# Editing a nanobody against a DUF4258 protein

The target is a DUF4258 domain-containing protein from an unclassified Candidatus Omnitrophota bacterium, and the sequence used may be just one domain of it.

Target sequence: MVLKFEPWGDDPIFEWDEHNQEKIWIHGIRDFEAEECFENKHFVVPHPKAKSQPEKYRDRFIVRGITEGGRKLLVVVQHKAGTTVRVITAWEE

The site spans helical residues (H19, E22, K23, I26, H27, K56, Y57), strand residues (R60, L74, V76, T89, W91, E92) and loop residues (H47, P48, K49, E93). The binder is a 115-residue nanobody.

Starting design: QVQLVESGGGLVQAGGSLRLSCAASGFIDDLDDVAWYRQAPGKEREWVAAISEDGLFTKYADSVKGRFTISRDNAKNTVYLQMNSLKPEDTAVYYCYVYQGSKYWGQGTQVTVSA

Numbering runs sequentially along each chain and follows no antibody scheme. Every structure and binding outcome here is computed, and none is measured. Each mutant is built from and compared with the incumbent, the best design up to that point.

## 1. Mutant D32E/Y99F

Predicted effect on affinity, D32E/Y99F: beneficial. In CDR1, E32 keeps the aspartate's hydrogen bond to target H19 and salt bridge to target K23. In CDR3, F99 lies against target H19, E22 and I26, as the tyrosine did. Elsewhere, binder D33 gains a hydrogen bond to target W91, and binder E53 loses one to target Y57. A longer acid or a less polar ring may fit the helix better, but the two effects cannot be separated. This mutant becomes the incumbent.

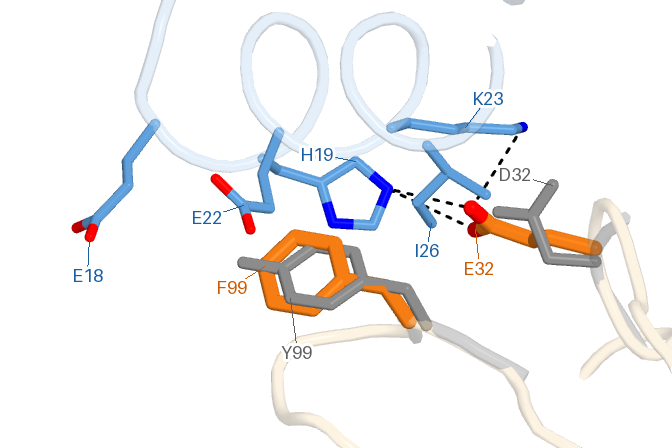
D32E and Y99F near target H19, E22, K23 and I26, with old side chains in gray, new ones in orange and target residues in blue. Only one of the repeated predictions is pictured each time, with dashes for its possible hydrogen bonds; some don't hold up in repeat predictions, and the text doesn't count them.

## 2. Mutant K59L/F99Y

For the K59L/F99Y variant, the predicted strength of binding shrinks sharply. In the incumbent, CDR2 residue K59 rests against target W91, and F99 covers the helix. The mutant cannot be placed reliably, so its contacts are unknown. Tyrosine at 99 allowed binding in the starting model, which casts suspicion on replacing the long, charged lysine with a branched hydrocarbon. Neither edit is kept.

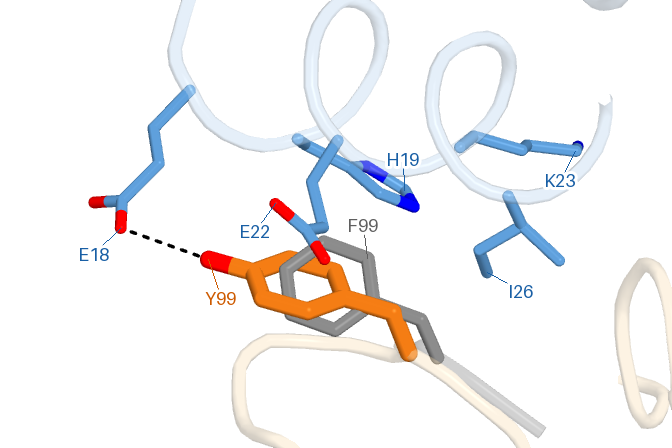
F99Y beside target H19, E22, K23 and I26.

## 3. Mutant D33H/G101N

Computed binding affinity following D33H/G101N turns out lower. D33 in CDR1 hydrogen-bonds to target H27, T89 and W91. Histidine keeps the bond to H27 and reaches I26, but gives up T89, W91 and the contact with K23. In CDR3, the G101 backbone bond to target H19 gives way to a glancing touch from asparagine. Either loss of polar contacts could account for the decline, and the incumbent stands.

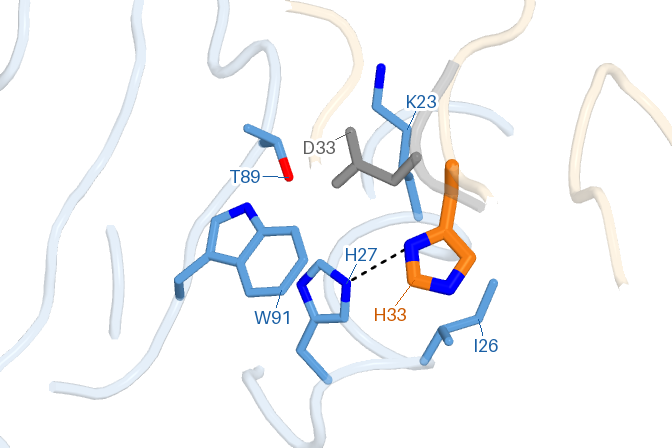
D33H among target K23, I26, H27, T89 and W91.

## 4. Mutant D54Y

D54Y is predicted to impair binding, and severely. D54 in CDR2 hydrogen-bonds to target H47, sits against H47 and Y57, and makes a backbone hydrogen bond to K49. With tyrosine, no dependable binding arrangement emerges. A bulky, neutral ring plausibly cannot replace a compact acid in this positively charged corner of the target. D54 stays.

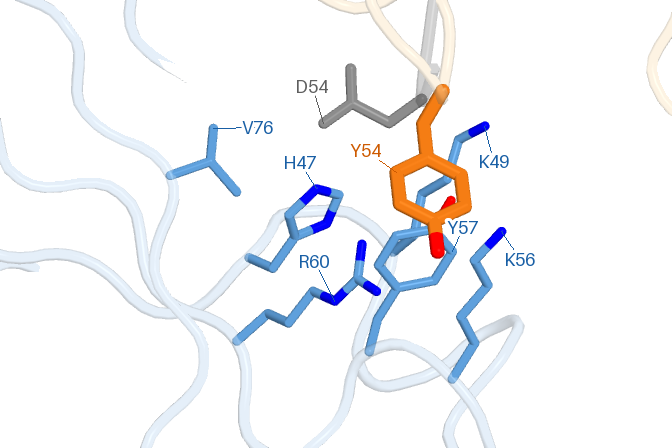
D54Y, with the variant laid onto the earlier design's pose, near target H47, K49, K56 and Y57.

## 5. Mutant V34T

Predicted effect on affinity, V34T: beneficial. Neither valine nor threonine at this CDR1 position makes steady contact with the target, so the contacts do not explain the gain. A hydroxyl in place of a methyl might influence how the loop presents its neighbours E32 and D33, but that is conjecture. T34 joins the incumbent.

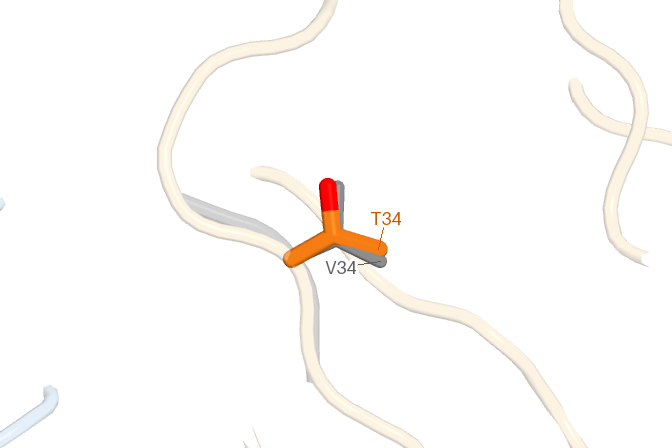
V34T, with no target residue close enough to be drawn.

## 6. Mutant D33Y/F99Q

For the D33Y/F99Q variant, the modelled strength of binding shrinks drastically. Binder D33 had been nestled among target K23, H27, T89 and W91, and F99 had covered H19, E22 and I26. The mutant's position on the target is now uncertain. Tyrosine may crowd a space suited to a small acid, while glutamine offers less nonpolar surface to the helix. Both edits are discarded.

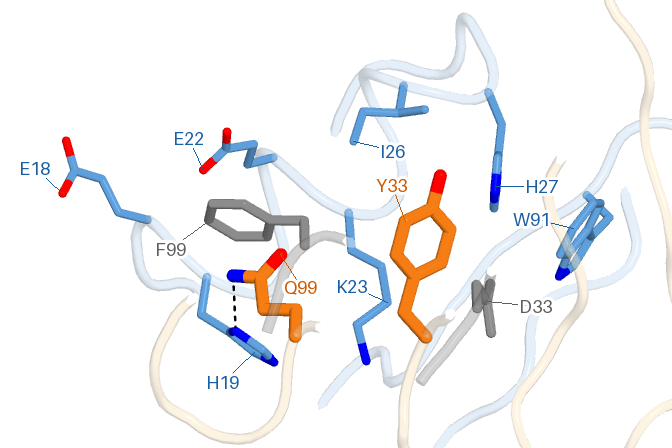
D33Y and F99Q near target H19, E22, K23, I26, H27 and W91.

## 7. Mutant A50L/F99Y

Predicted binding affinity following A50L/F99Y turns out lower. A50 in CDR2 touches only target W91, whereas leucine also reaches I26 and H27. Binder E53 gains a salt bridge to target K23. However, Y99 loses target I26, binder D33 no longer leans on W91, and binder F57 leaves V76. The larger leucine may displace its neighbours, though the restored tyrosine could share the blame. The incumbent is retained.

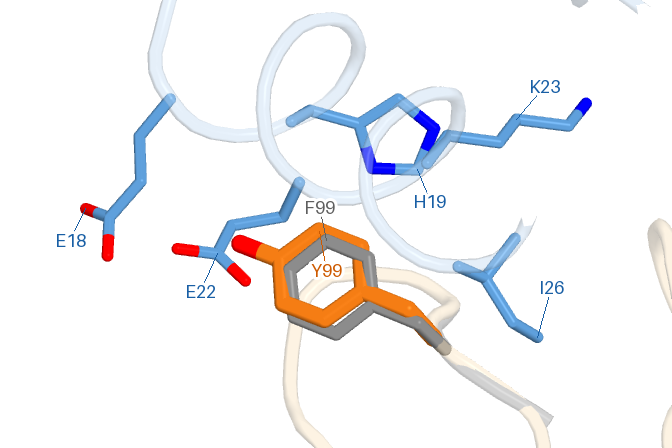
F99Y alongside target H19, E22, K23 and I26.

## 8. Mutant E32L/L56E

E32L/L56E is expected to impair binding heavily. Leucine at binder position 32 can form neither the hydrogen bond to target H19 nor the salt bridge to K23. Glutamate at 56, in CDR2, puts a charge where leucine had rested on the nonpolar ring of target P48. Either mismatch could explain why no credible complex is found, and neither edit goes forward.

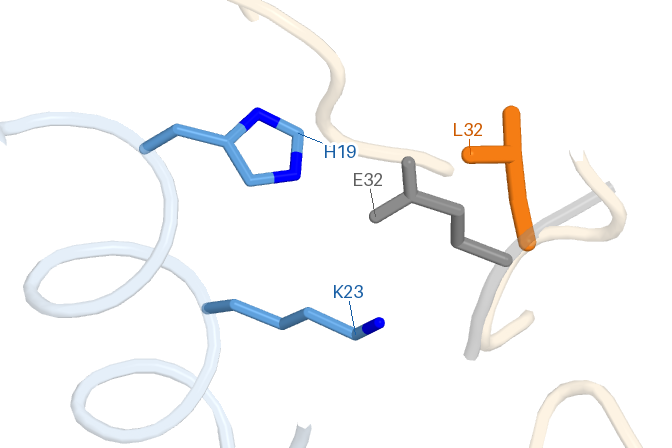
E32L, with the variant laid onto the earlier design's pose, beside target H19 and K23.

## 9. Mutant L56N/Y97E

Predicted effect on affinity, L56N/Y97E: strongly detrimental. Binder L56 had covered target P48, and Y97 in CDR3 had covered target I26. The mutant has no trustworthy placement. Both edits bring polar groups to hydrocarbon surfaces, where they would probably shed water without gaining a bonding partner. Their shares in the loss are unknown, and both are dropped.

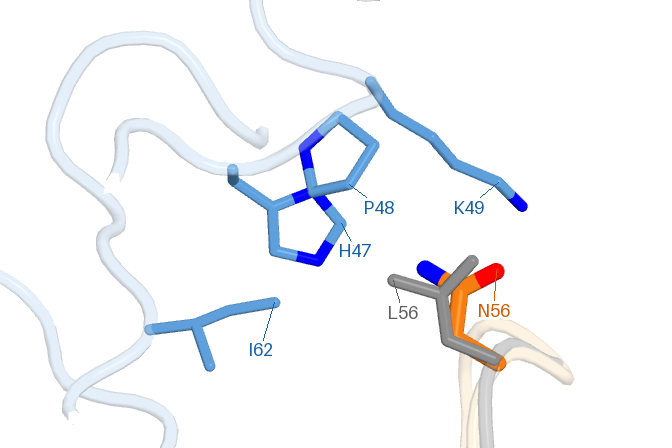
L56N, with the variant laid onto the earlier design's pose, near target H47, P48, K49 and I62.

## 10. Mutant S52F

For the S52F variant, the computed strength of binding shrinks greatly. S52 in CDR2 sits against target W91, and phenylalanine touches both W91 and T89. Binder D33 loses its hydrogen bond and packing with W91, and binder D30 loses its salt bridge to target K56. New contacts from binder E53 to target H47 and from D54 to K56 do not compensate. The ring appears too large for this spot, forcing the surrounding interface to rearrange. Serine remains in the incumbent.

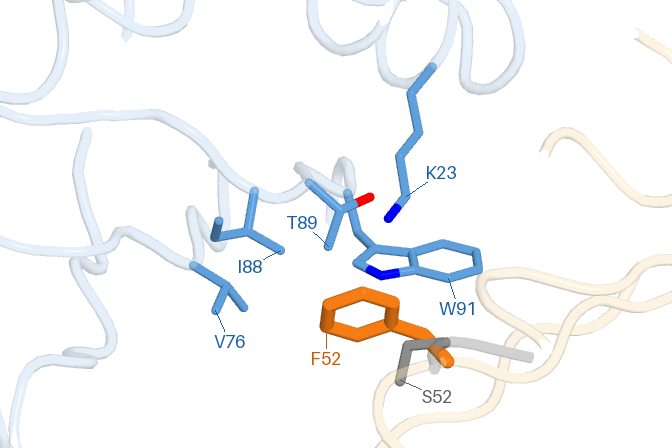
S52F among target K23, V76, T89 and W91.

## 11. Mutant K59R/Y97F

Modelled binding affinity following K59R/Y97F turns out higher. Binder R59 keeps the lysine's contact with target W91 and adds a hydrogen bond to the E92 backbone. F97 covers target I26 as the tyrosine did. Binder F99 now also touches target K23, while G101 loses its backbone bond to H19. Arginine's reach and extra hydrogen-bond donors offer an explanation, but removing the hydroxyl near I26 may also help. Both edits enter the incumbent.

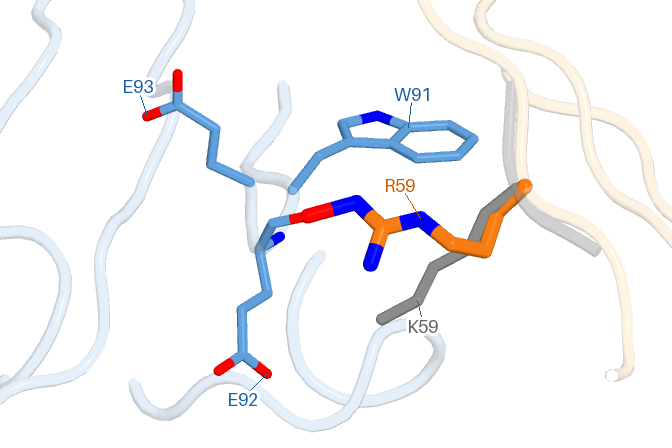
K59R beside target W91, E92 and E93.

## 12. Mutant S52N/F99L

S52N/F99L is predicted to impair binding. Binder N52 still touches target W91, and L99 still meets H19, E22, K23 and I26, so the contacts give no clear reason. Asparagine may be too large for position 52, or leucine may cover the helix less snugly than a flat ring. The incumbent is unchanged.

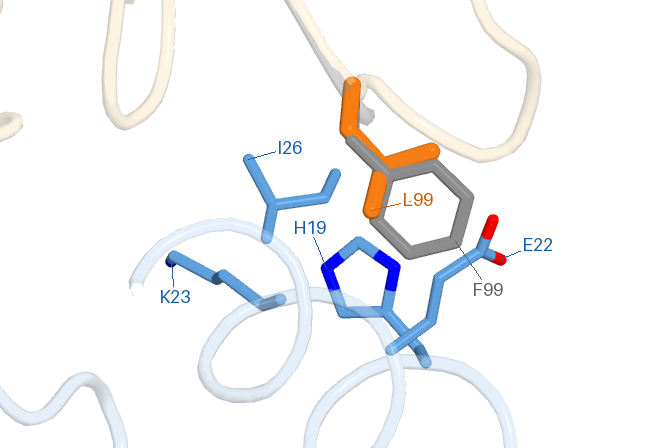
F99L against target H19, E22, K23 and I26.

## 13. Mutant F57I

Predicted effect on affinity, F57I: beneficial. F57 in CDR2 touches target I62, L74, V76 and W91, while isoleucine retains only L74 and W91. Binder D33 also loses its hydrogen bonds to target H27 and W91. These losses do not explain an improvement, although a smaller hydrophobic side chain may sit more comfortably on the strands. I57 is carried forward.

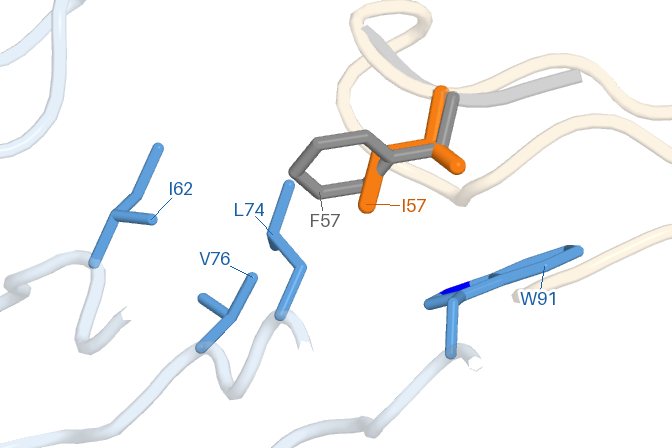
F57I near target I62, L74, V76 and W91.

## 14. Mutant K103R

For the K103R variant, the expected strength of binding persists at about the same level. K103 in CDR3 forms a salt bridge with target E22. Arginine preserves it and adds a contact with I26, to no clear benefit. Either positive side chain seems adequate, and the incumbent keeps lysine.

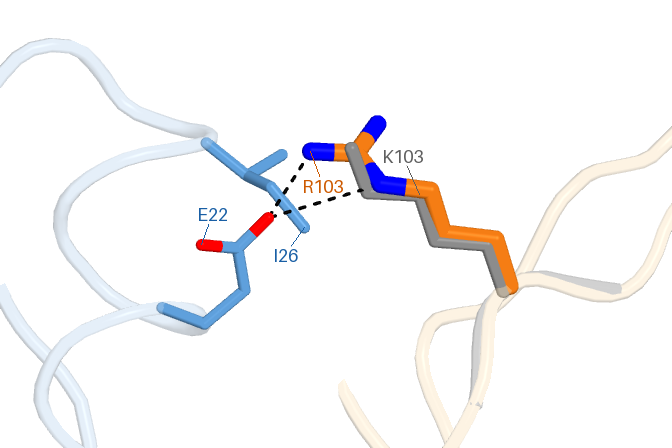
K103R beside target E22 and I26.

## 15. Mutant L56I

Computed binding affinity following L56I turns out essentially unchanged. Isoleucine keeps the leucine's contact with target P48 and also reaches target I62. The two isomers apparently serve this nonpolar patch about equally well. The incumbent keeps leucine.

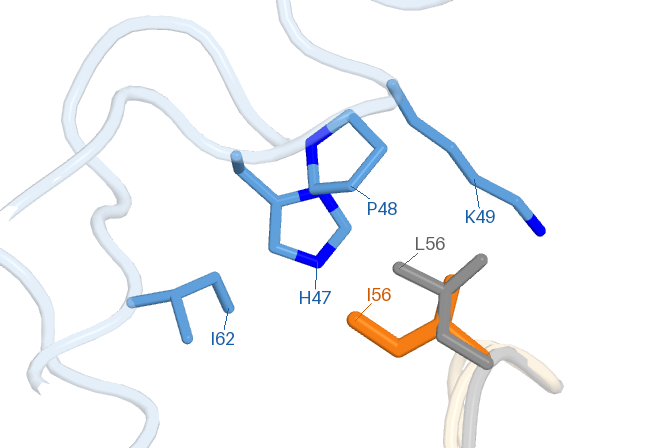
L56I near target H47, P48, K49 and I62.

## 16. Mutant S52A/L56I

S52A/L56I is predicted to improve binding. Binder A52 touches target W91 as serine did, and I56 lies against P48 and now K49. Binder R59 gains a salt bridge to target E93, and K103 gains contact with I26. Since L56I alone made little difference, the gain likely comes from S52A, by itself or in concert with I56. A small methyl side chain may suit the tryptophan better than one bearing a hydroxyl. Both edits are kept.

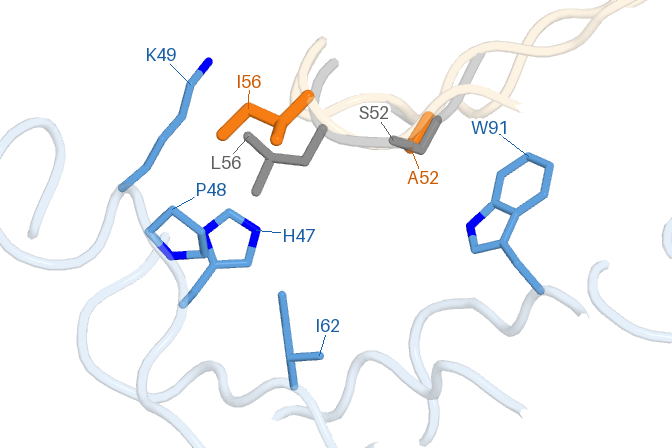
S52A and L56I near target H47, P48, K49, I62 and W91.

## The final design

Mutant 16 is the best design overall, carrying D32E/V34T/S52A/L56I/F57I/K59R/Y97F/Y99F. It is predicted to bind far better than the starting design, and its interface is modelled with confidence.

Final sequence: QVQLVESGGGLVQAGGSLRLSCAASGFIDDLEDTAWYRQAPGKEREWVAAIAEDGIITRYADSVKGRFTISRDNAKNTVYLQMNSLKPEDTAVYYCFVFQGSKYWGQGTQVTVSA

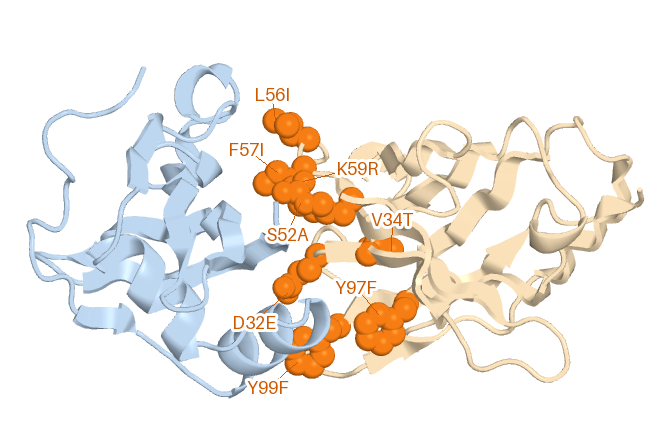
The whole final complex, with the target in pale blue, the binder in pale orange and side chains that differ from the start as orange spheres.

## What the predictions favor

Around target W91, the predictions favor small side chains at binder positions 50 and 52, a moderately sized hydrophobe at 57, and an arginine at 59 that reaches on to target E92 and E93. On the helix, they favor phenylalanines at binder 97 and 99 over target I26, with lysine or arginine at 103 facing E22. Target P48 is matched by leucine or isoleucine at binder 56.

The preferred polar anchors are acids: binder E32 against target H19 and K23, D33 against H27 and T89, and D54 against H47, with E53 pairing with K56. Threonine is favored at binder 34 despite making no steady contact.

The predictions argue most directly against bulky rings at binder 52 and 54. Paired edits also caution against enlarging 33 or 50, removing the charge at 32 or 59, and placing strongly polar side chains at 56, 97 or 99. Extra contacts alone are a poor guide, and side chains that fit without crowding their neighbours appear to serve this target best.